Interviewer: The target is a pyrin domain-containing protein from Poeciliinae, possibly a single domain of it.

Target sequence: VGISGEEGREELLLDSLEQLNRDEFQTFKWYLQQHELEGHRSIPTSYLEQAERTKTVSKMIENYTEDVAVTVAVTILKKQQRNDLAQKLSNAHPGDYAIT

Starting nanobody, numbered sequentially along the chain: QVQLQESGGGLVQAGGSLRLSCAASGSTSNIRRTGWYRQAPGKEREFVATITRRGGTNYADSVKGRFTISRDNAKNTVYLQMNSLKPEDTAVYYCAVVRRDPTSSYELNRYWGQGTQVTVSS

Modelled complex:
């Protein structure tokens, strides 16, 4: 596996989305457009409709900022039963509120 | 703009090896990762392997232990060493890079090569 813990948030997010097949990625985007977080607007459906994985990562970071975007991704991966990816992403994300 | 040229594809018997190369030219300074993807006839393109600017690697489960991605920065070239090849590895293999937009810290764009055919015969 490569050097862990050294990658930027955009790289961690992209790694996770790359492991999703087409249907799982569409489901991810569906949860993402519905995601509600206090203090943040939801990402408009039109931004995500035709978005590939790189664009989706860019929009998440733009909308939520880097650290929050990772937390949102973990939440969504759990909702779609990809706890394996959620755990992998959570483990790679240093500085989680609860851990430190 | 960045241009990508894949090479190293061909016909190989099951159990054999090939090494793919992806040479990048043009605007290469903001490349954050390079990846290999593959598409068999009638199937969607699927992720194979990536290497990041800092050297981190990630692999699809189907190729772990058999494929190795590596980089030669002096040549702006990324390699995919494919060992223990199986007929199901038959596909067009595409190189792609992800660049960060120089005007934005979070805008990412992916650029694709034209592909190289790998055929693994039984």
């Amino acid at each position: 596996v490569g050097i862990s813990g050294e990658e930027g948030r955009e790289e961690l997010l992209l790694d996770s989305l790359e492991q999703l097949n087409r249907d799982e990625f569409q489901t991810f985007k569906w949860y993402l457009q519905q995601h509600e977080l206090e203090g943040h607007r939801s990402i408009p459906t039109s931004y995500l409709e035709q978005a590939e994985r790189t664009k989706t990562v860019s929009k998440m970071i733009e909308n939520y900022t880097e650290d929050v975007a990772v937390t949102v991704a973990v939440t969504i991966l759990k909702k779609q039963q990809r706890n394996d990816l959620a755990q992998k992403l959570s483990n790679a994300h240093p500085g989680d509120y609860a851990i430190t | 703009q960045v241009q990508l040229q894949e090479s190293g594809g061909g016909l190989v018997q099951a159990g054999g090896s090939l090494r793919l190369s992806c040479a990048a030219s043009g605007s290469t300074s903001n490349i954050r990762r390079t990846g290999w993807y593959r598409q068999a006839p009638g199937k969607e393109r699927e992720f194979v392997a990536t290497i990041t600017r800092r050297g981190g690697t990630n692999y699809a489960d189907s190729v772990k232990g058999r494929f190795t991605i590596s980089r030669d920065n002096a040549k702006n070239t990324v390699y995919l060493q494919m060992n223990s090849l199986k007929p199901e590895d038959t596909a067009v293999y595409y190189c792609a890079v992800v660049r960060r937009d120089p005007t934005s810290s979070y805008e990412l764009n992916r650029y694709w090569g034209q592909g190289t055919q790998v055929t693994v015969s039984s």

All the structures and binding effects we discuss are computed predictions, not laboratory measurements.

Would you be able to tell me whether R110S damages the interface between this binder and the target?

Designer: Yes, predicted binding suffers. The binder's R110, in CDR3, forms a salt bridge with target E18 and rests against target T54. Serine makes a hydrogen bond to T54 but loses E18, probably because it is too short to span the gap.

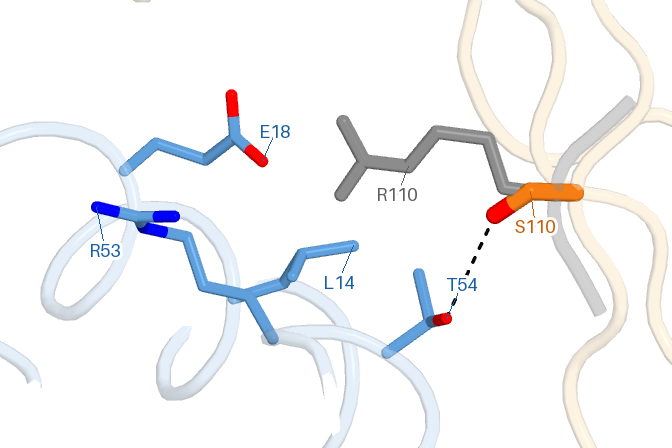
R110S near target L14, E18, R53 and T54, with the old side chain gray, the new one orange and target residues blue. Throughout, dashed lines are the polar contacts of just the one model drawn; the text follows the consensus of the predictions, so the two can differ.

Interviewer: How should R110H be ranked against the running best?

Designer: Below it in predicted binding. Histidine is shorter than arginine and mostly uncharged, so it may be a poor partner for target E18. This variant has no reliable docked structure, though, so I can't say which contacts survive.

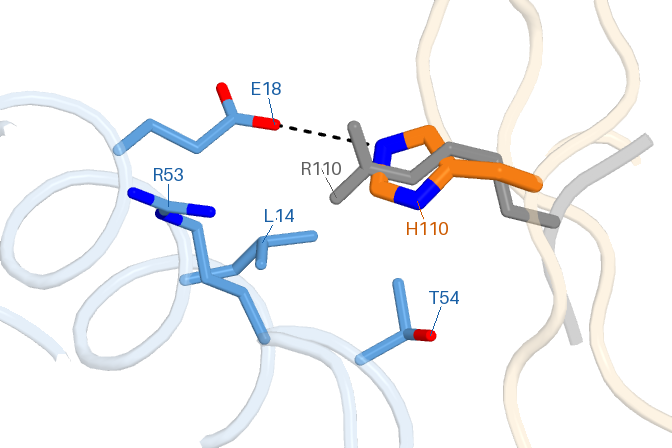
R110H with target L14, E18, R53 and T54.

Interviewer: Does T50D/R54F/Y59F, all in CDR2, weaken binding?

Designer: It is predicted to. Binder T50 only grazes target D15, and aspartate there puts two negative charges close together. F54 lies against target E7 where arginine lay against E6, and F59 loses the backbone hydrogen bond to target Q19. Hydrogen bonds appear elsewhere, but binder Y37 and Y106 lose packing. Repulsion from D15 is a plausible cause, though the three mutations can't be separated.

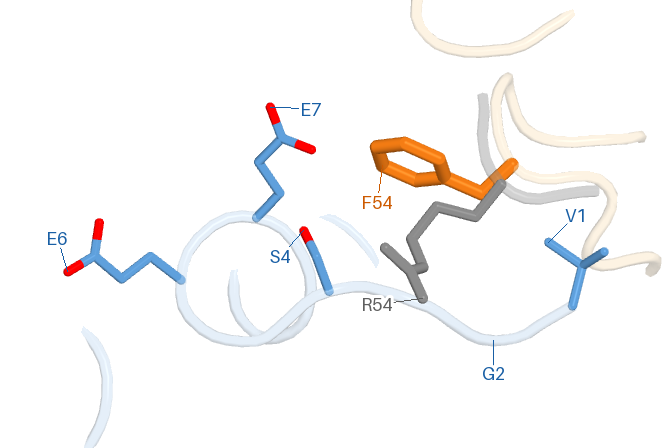
R54F with target residues including V1, E6 and E7.

Interviewer: Would R33H damage the interface?

Designer: No, binding likely holds in the prediction. R33, in CDR1, makes salt bridges with target E11 and D15. Histidine gives those up but hydrogen-bonds to D15 and fits against L14, D15 and E18. Binder R32 and R53 pick up contacts with E11, which may compensate. We stay with arginine.

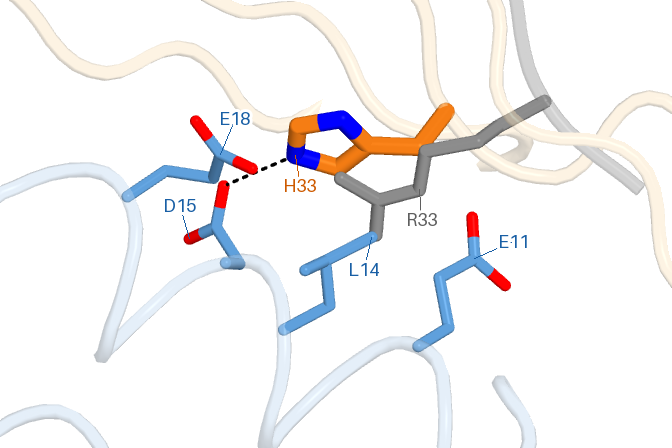
R33H with target E11, L14, D15 and E18.

Interviewer: Where does T50N rank against the running best?

Designer: Above it in predicted binding, so N50 is carried forward. Like threonine, asparagine only brushes target D15. The differences lie elsewhere: binder R32 gains a salt bridge and packing with target E11, while binder R33 and V98 lose some contacts. A neutral amide may suit the space beside D15 better than the aspartate we saw, but its own contact doesn't explain the gain.

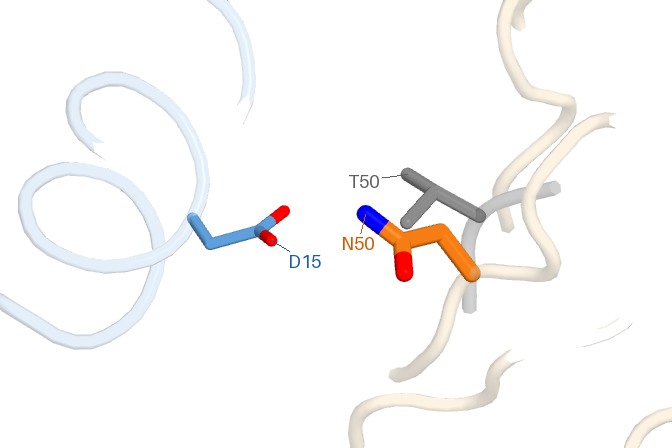
T50N beside target D15.

Interviewer: Does R100T weaken binding?

Designer: Yes, the predicted loss is large. R100, in CDR3, forms salt bridges with both E10 and E11 of the target, and threonine makes no lasting contact. Binder R33 and R54 gain a few contacts without rescuing it. I infer that this pair of glutamates needs a long, positive side chain opposite it.

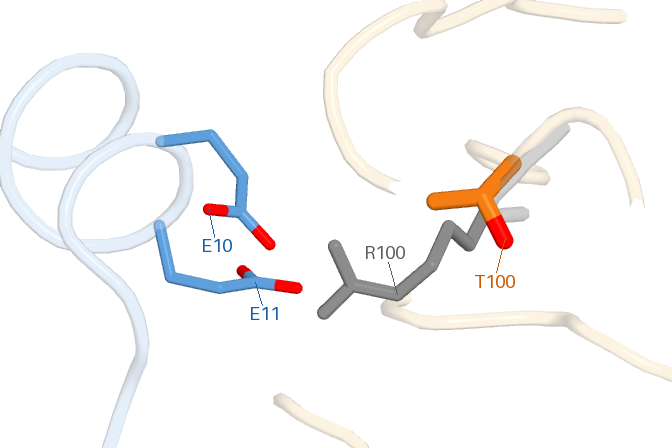
R100T with target E10 and E11.

Interviewer: Can you tell me whether Y59P harms the interface?

Designer: It doesn't. Predicted binding benefits, and this becomes the running best. Binder position 59 hydrogen-bonds to target Q19 through its backbone with either residue, so that bond doesn't need the tyrosine ring. Proline restricts the backbone and might steady this end of CDR2, but the contacts themselves show no reason for the improvement.

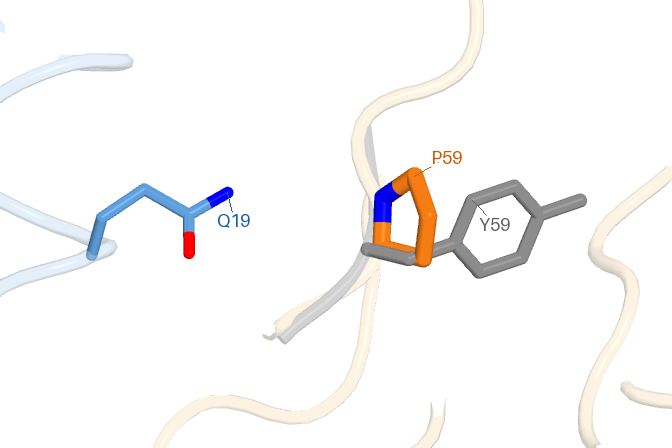
Y59P beside target Q19.

Interviewer: How does R53S compare with the running best?

Designer: They are level in predicted binding. Neither arginine nor serine at this CDR2 position holds a steady contact with the target. Binder L108 loses its packing against target E11 at no evident cost. An arginine near an acidic surface seems to add little unless it engages a partner. The mutation isn't kept.

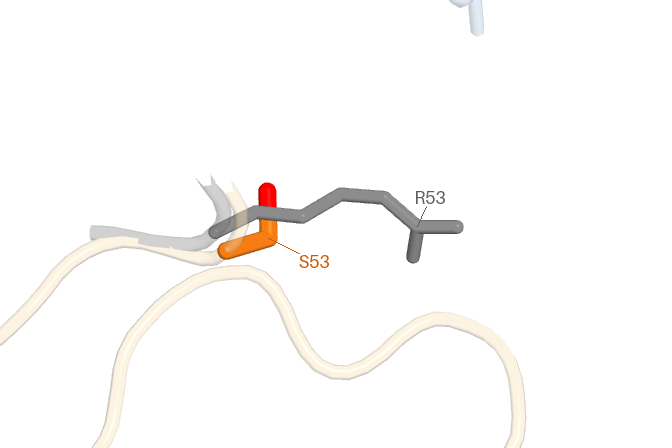
R53S, with no target residue near enough to be drawn.

Interviewer: Does R32I weaken binding?

Designer: No, predicted binding looks unaffected. In CDR1, isoleucine still lies against target E11 but can't form arginine's salt bridge. Binder R53 forms one with E11 instead, which may cover the loss. In CDR3, V98 and Y106 gain contacts while L108 loses some. With no net gain, R32 stays.

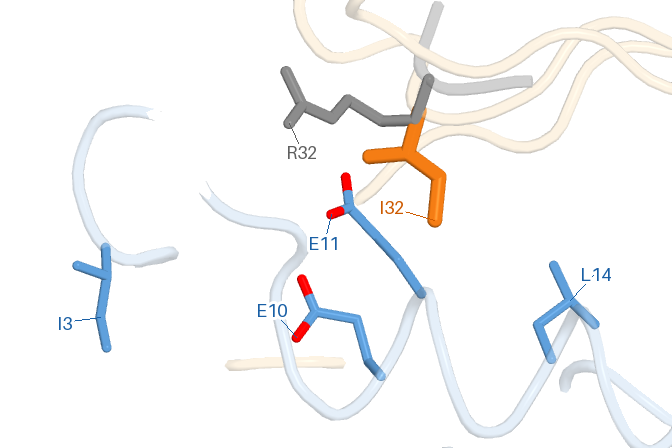
R32I with target I3, E10, E11 and L14.

Interviewer: Would T52G/P59Y/R110Y damage the interface?

Designer: No, it is predicted to improve binding, and all three mutations go into the running best. Y110 replaces the salt bridge to target E18 with a hydrogen bond and still rests on target T54. That suggests reaching E18 matters more here than carrying a charge.

In CDR2, G52 gives up threonine's faint contacts with target E7 and D15, and the restored Y59 only skims Q19. Nearby, binder N58 gains packing against D15 and Q19 and a hydrogen bond to Q19. No one mutation can take the credit.

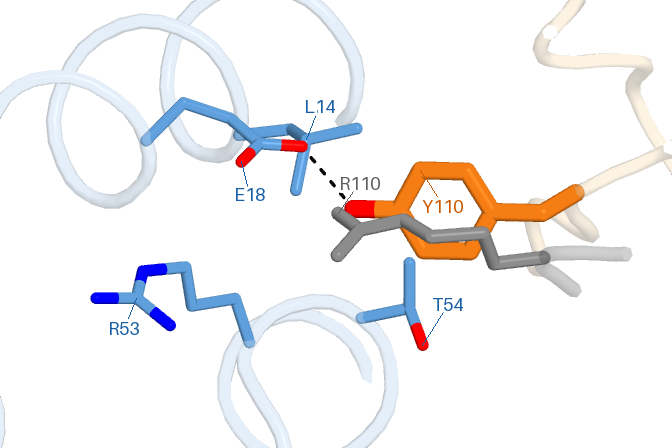
R110Y with target L14, E18, R53 and T54.

Interviewer: How should R33T be ranked?

Designer: Far below the running best in predicted binding. By now binder R33 forms salt bridges with three target residues, E7, E11 and D15. The threonine variant can't be placed on the target with confidence, so its contacts are unknown. Histidine was tolerated in the starting design, so my inference is that threonine lacks the reach for this acidic cluster, beyond simply lacking charge.

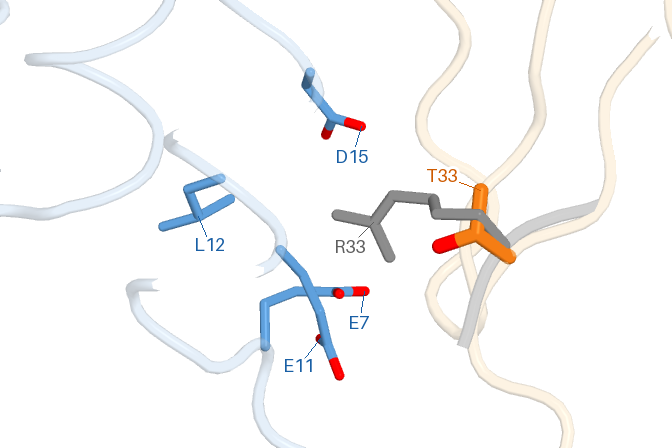
R33T laid onto the earlier design's pose, with target E7, E11, L12 and D15.

Interviewer: Does R53S weaken binding in the present background?

Designer: No, the prediction is about the same. Arginine and serine both make only glancing contact with target E7. Binder position 53 appears to sit at the edge of the interface, where its charge does little. The running best is unchanged.

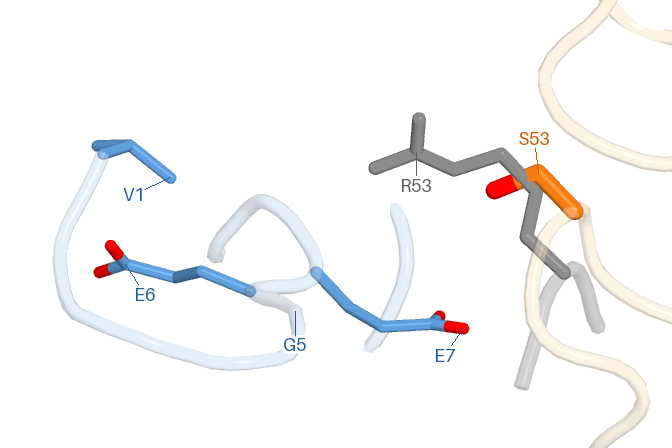
R53S with target V1, G5, E6 and E7.

Interviewer: Would you be able to tell me whether S29F/R53S/D101S damages the interface?

Designer: Yes, predicted binding suffers badly. Binder positions 29 in CDR1 and 101 in CDR3 have no stable target contact before or after, and position 53 still just grazes target E7. An unfavorable approach between binder E107 and target E62 even disappears, so the contacts don't account for the drop. Since R53S alone is neutral, I suspect S29F, D101S or the combination, perhaps acting on loop shape.

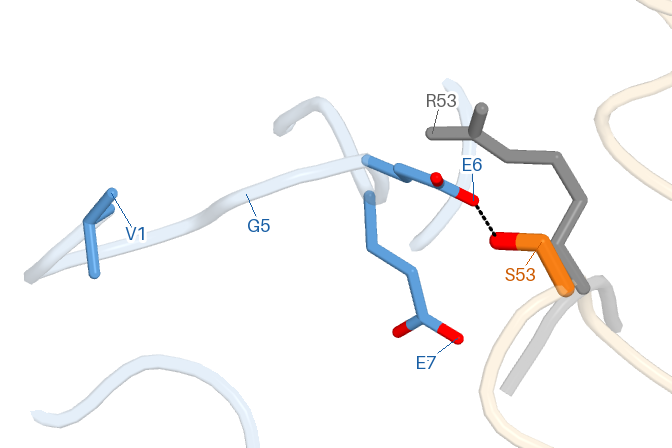
The R53S mutation of this variant, with target V1, G5, E6 and E7.

Interviewer: Where does R32H stand against the running best?

Designer: Far below it in predicted binding. Histidine keeps the packing against target E11 and trades the salt bridge for a hydrogen bond, while binder Y106 loses its packing against target E10. Lost charge can't be the whole story, since isoleucine was tolerated in an earlier background. There binder R53 took over the salt bridge, and here no such replacement appears, which may be the difference.

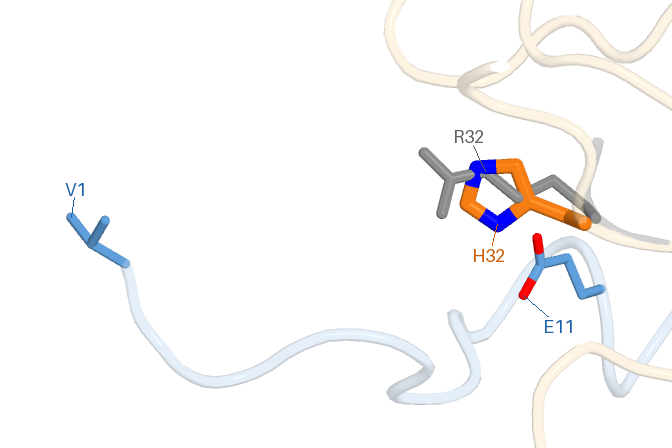
R32H with target V1 and E11.

Interviewer: Does S29F/R53S/N109Y weaken binding?

Designer: Yes, in the prediction it does. Binder positions 29 and 109 have no steady hold on the target with either side chain, and S53 only brushes target G5 and E7. Binder R33 loses its salt bridge with target E11, which could contribute. This is the second weakened variant containing S29F, but that mutation isn't isolated in either.

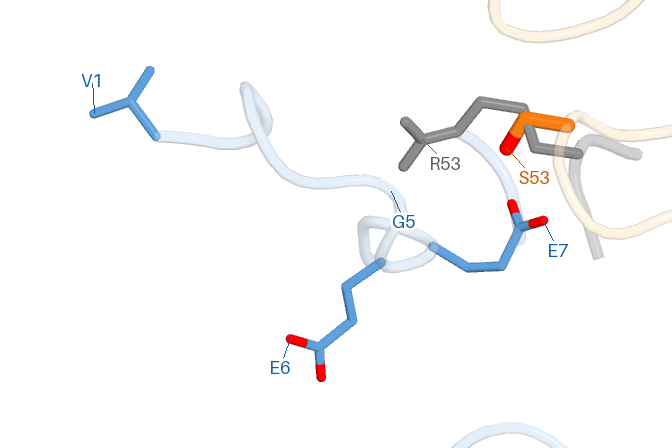
R53S within this variant, with target V1, G5, E6 and E7.

Interviewer: Does N109Y by itself harm the interface?

Designer: No, binding is expected to hold. Neither asparagine nor tyrosine at this CDR3 position engages the target, and the mutation isn't adopted. With both N109Y and R53S neutral alone, S29F becomes the likeliest cause of the previous loss, although an effect of combining them remains possible.

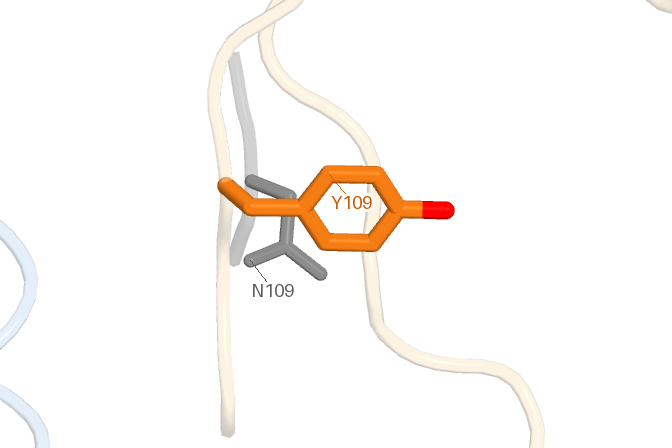
N109Y, with no target residue close enough to show.

Interviewer: How should R54K be ranked against the running best?

Designer: Level with it in predicted binding. Binder position 54 hydrogen-bonds to target E7 through its backbone, and lysine preserves both that bond and the positive charge. Arginine's packing against E7 goes, as does binder F47's against target Q19, with no apparent penalty. R54 stays.

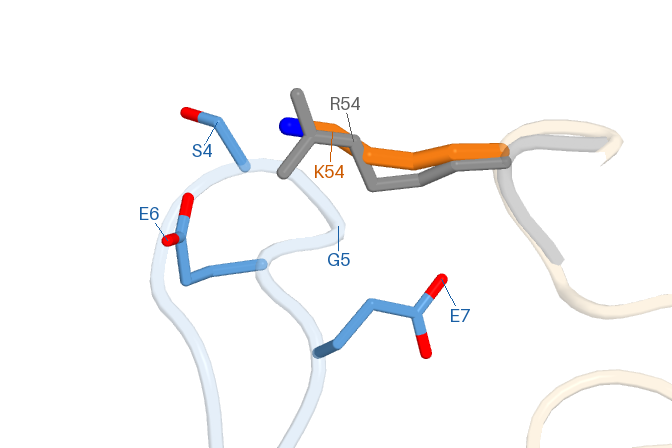
R54K with target S4, G5, E6 and E7.

Interviewer: Does G52S weaken binding?

Designer: No, computed binding looks unchanged. Binder G52 has no steady contact, while serine adds a hydrogen bond to target E7. An extra bond to a flexible, exposed glutamate may do little more than replace one to water. Glycine remains.

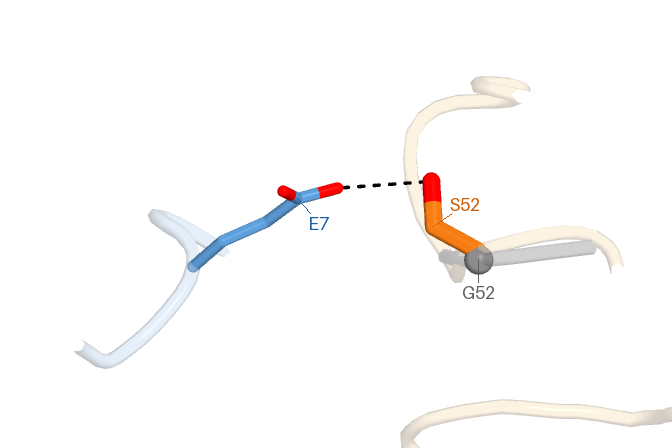
G52S beside target E7.

Interviewer: Would L108R damage the interface?

Designer: Yes, predicted binding falls sharply. L108, in CDR3, nestles against target E10, E11 and L14. Arginine might seem a natural partner for two glutamates, but the variant yields no trustworthy pose. Leucine probably fits against L14 and the nonpolar stems of those glutamates, where a long, charged side chain is hard to accommodate.

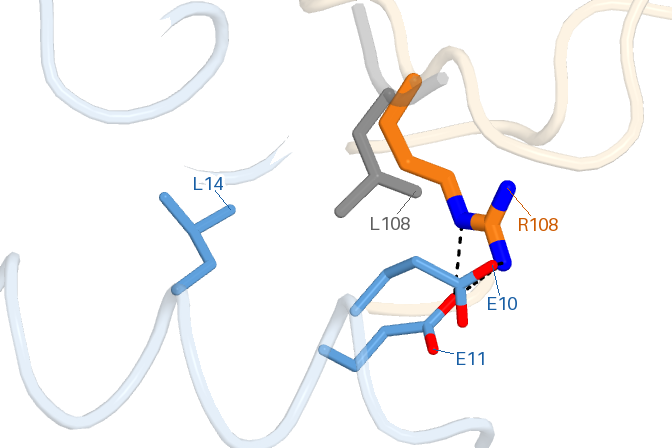
L108R with target E10, E11 and L14.

Interviewer: Which design is the best overall?

Designer: The one carrying T50N/T52G/R110Y, with position 59 back at tyrosine. Its predicted binding is far better than that of the starting nanobody, and its interface is modelled with confidence.

Final sequence: QVQLQESGGGLVQAGGSLRLSCAASGSTSNIRRTGWYRQAPGKEREFVANIGRRGGTNYADSVKGRFTISRDNAKNTVYLQMNSLKPEDTAVYYCAVVRRDPTSSYELNYYWGQGTQVTVSS

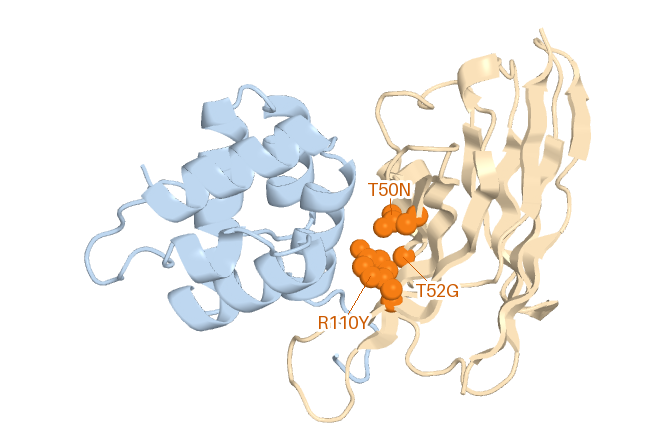
The whole final complex, with the target pale blue, the binder pale orange and side chains that differ from the start as orange spheres.

Interviewer: What does this target want from a binder?

Designer: The predictions favor a binder that complements the acidic stretch of target E7, E10, E11, D15 and E18. Arginines at binder positions 32, 33 and 100 supply salt bridges. Shortening 33 or 100 to threonine is very costly, as is histidine at 32, while the tolerated R32I and R33H both come with neighbors taking up contacts.

They also favor uncharged side chains in the right places: leucine at binder 108 against target L14 and the glutamates, and asparagine at 50, which hydrogen-bonds to target D15 in the final design. Position 110 seems to need the length to reach target E18 while resting on T54, as arginine and tyrosine do. Binder Y37, E44, F47, N58 and Y106 extend the interface to target Q19, R22 and the helix bearing S58 to E62, though none is varied here.

Binder positions 52, 53, 54 and 109 tolerate the single mutations tried without gaining from them. The predictions argue against serine or histidine at 110 and arginine at 108 and, less firmly, against aspartate at 50 and phenylalanine at 29. Even on this acidic surface, positive charge seems useful only where the side chain fits and reaches a partner.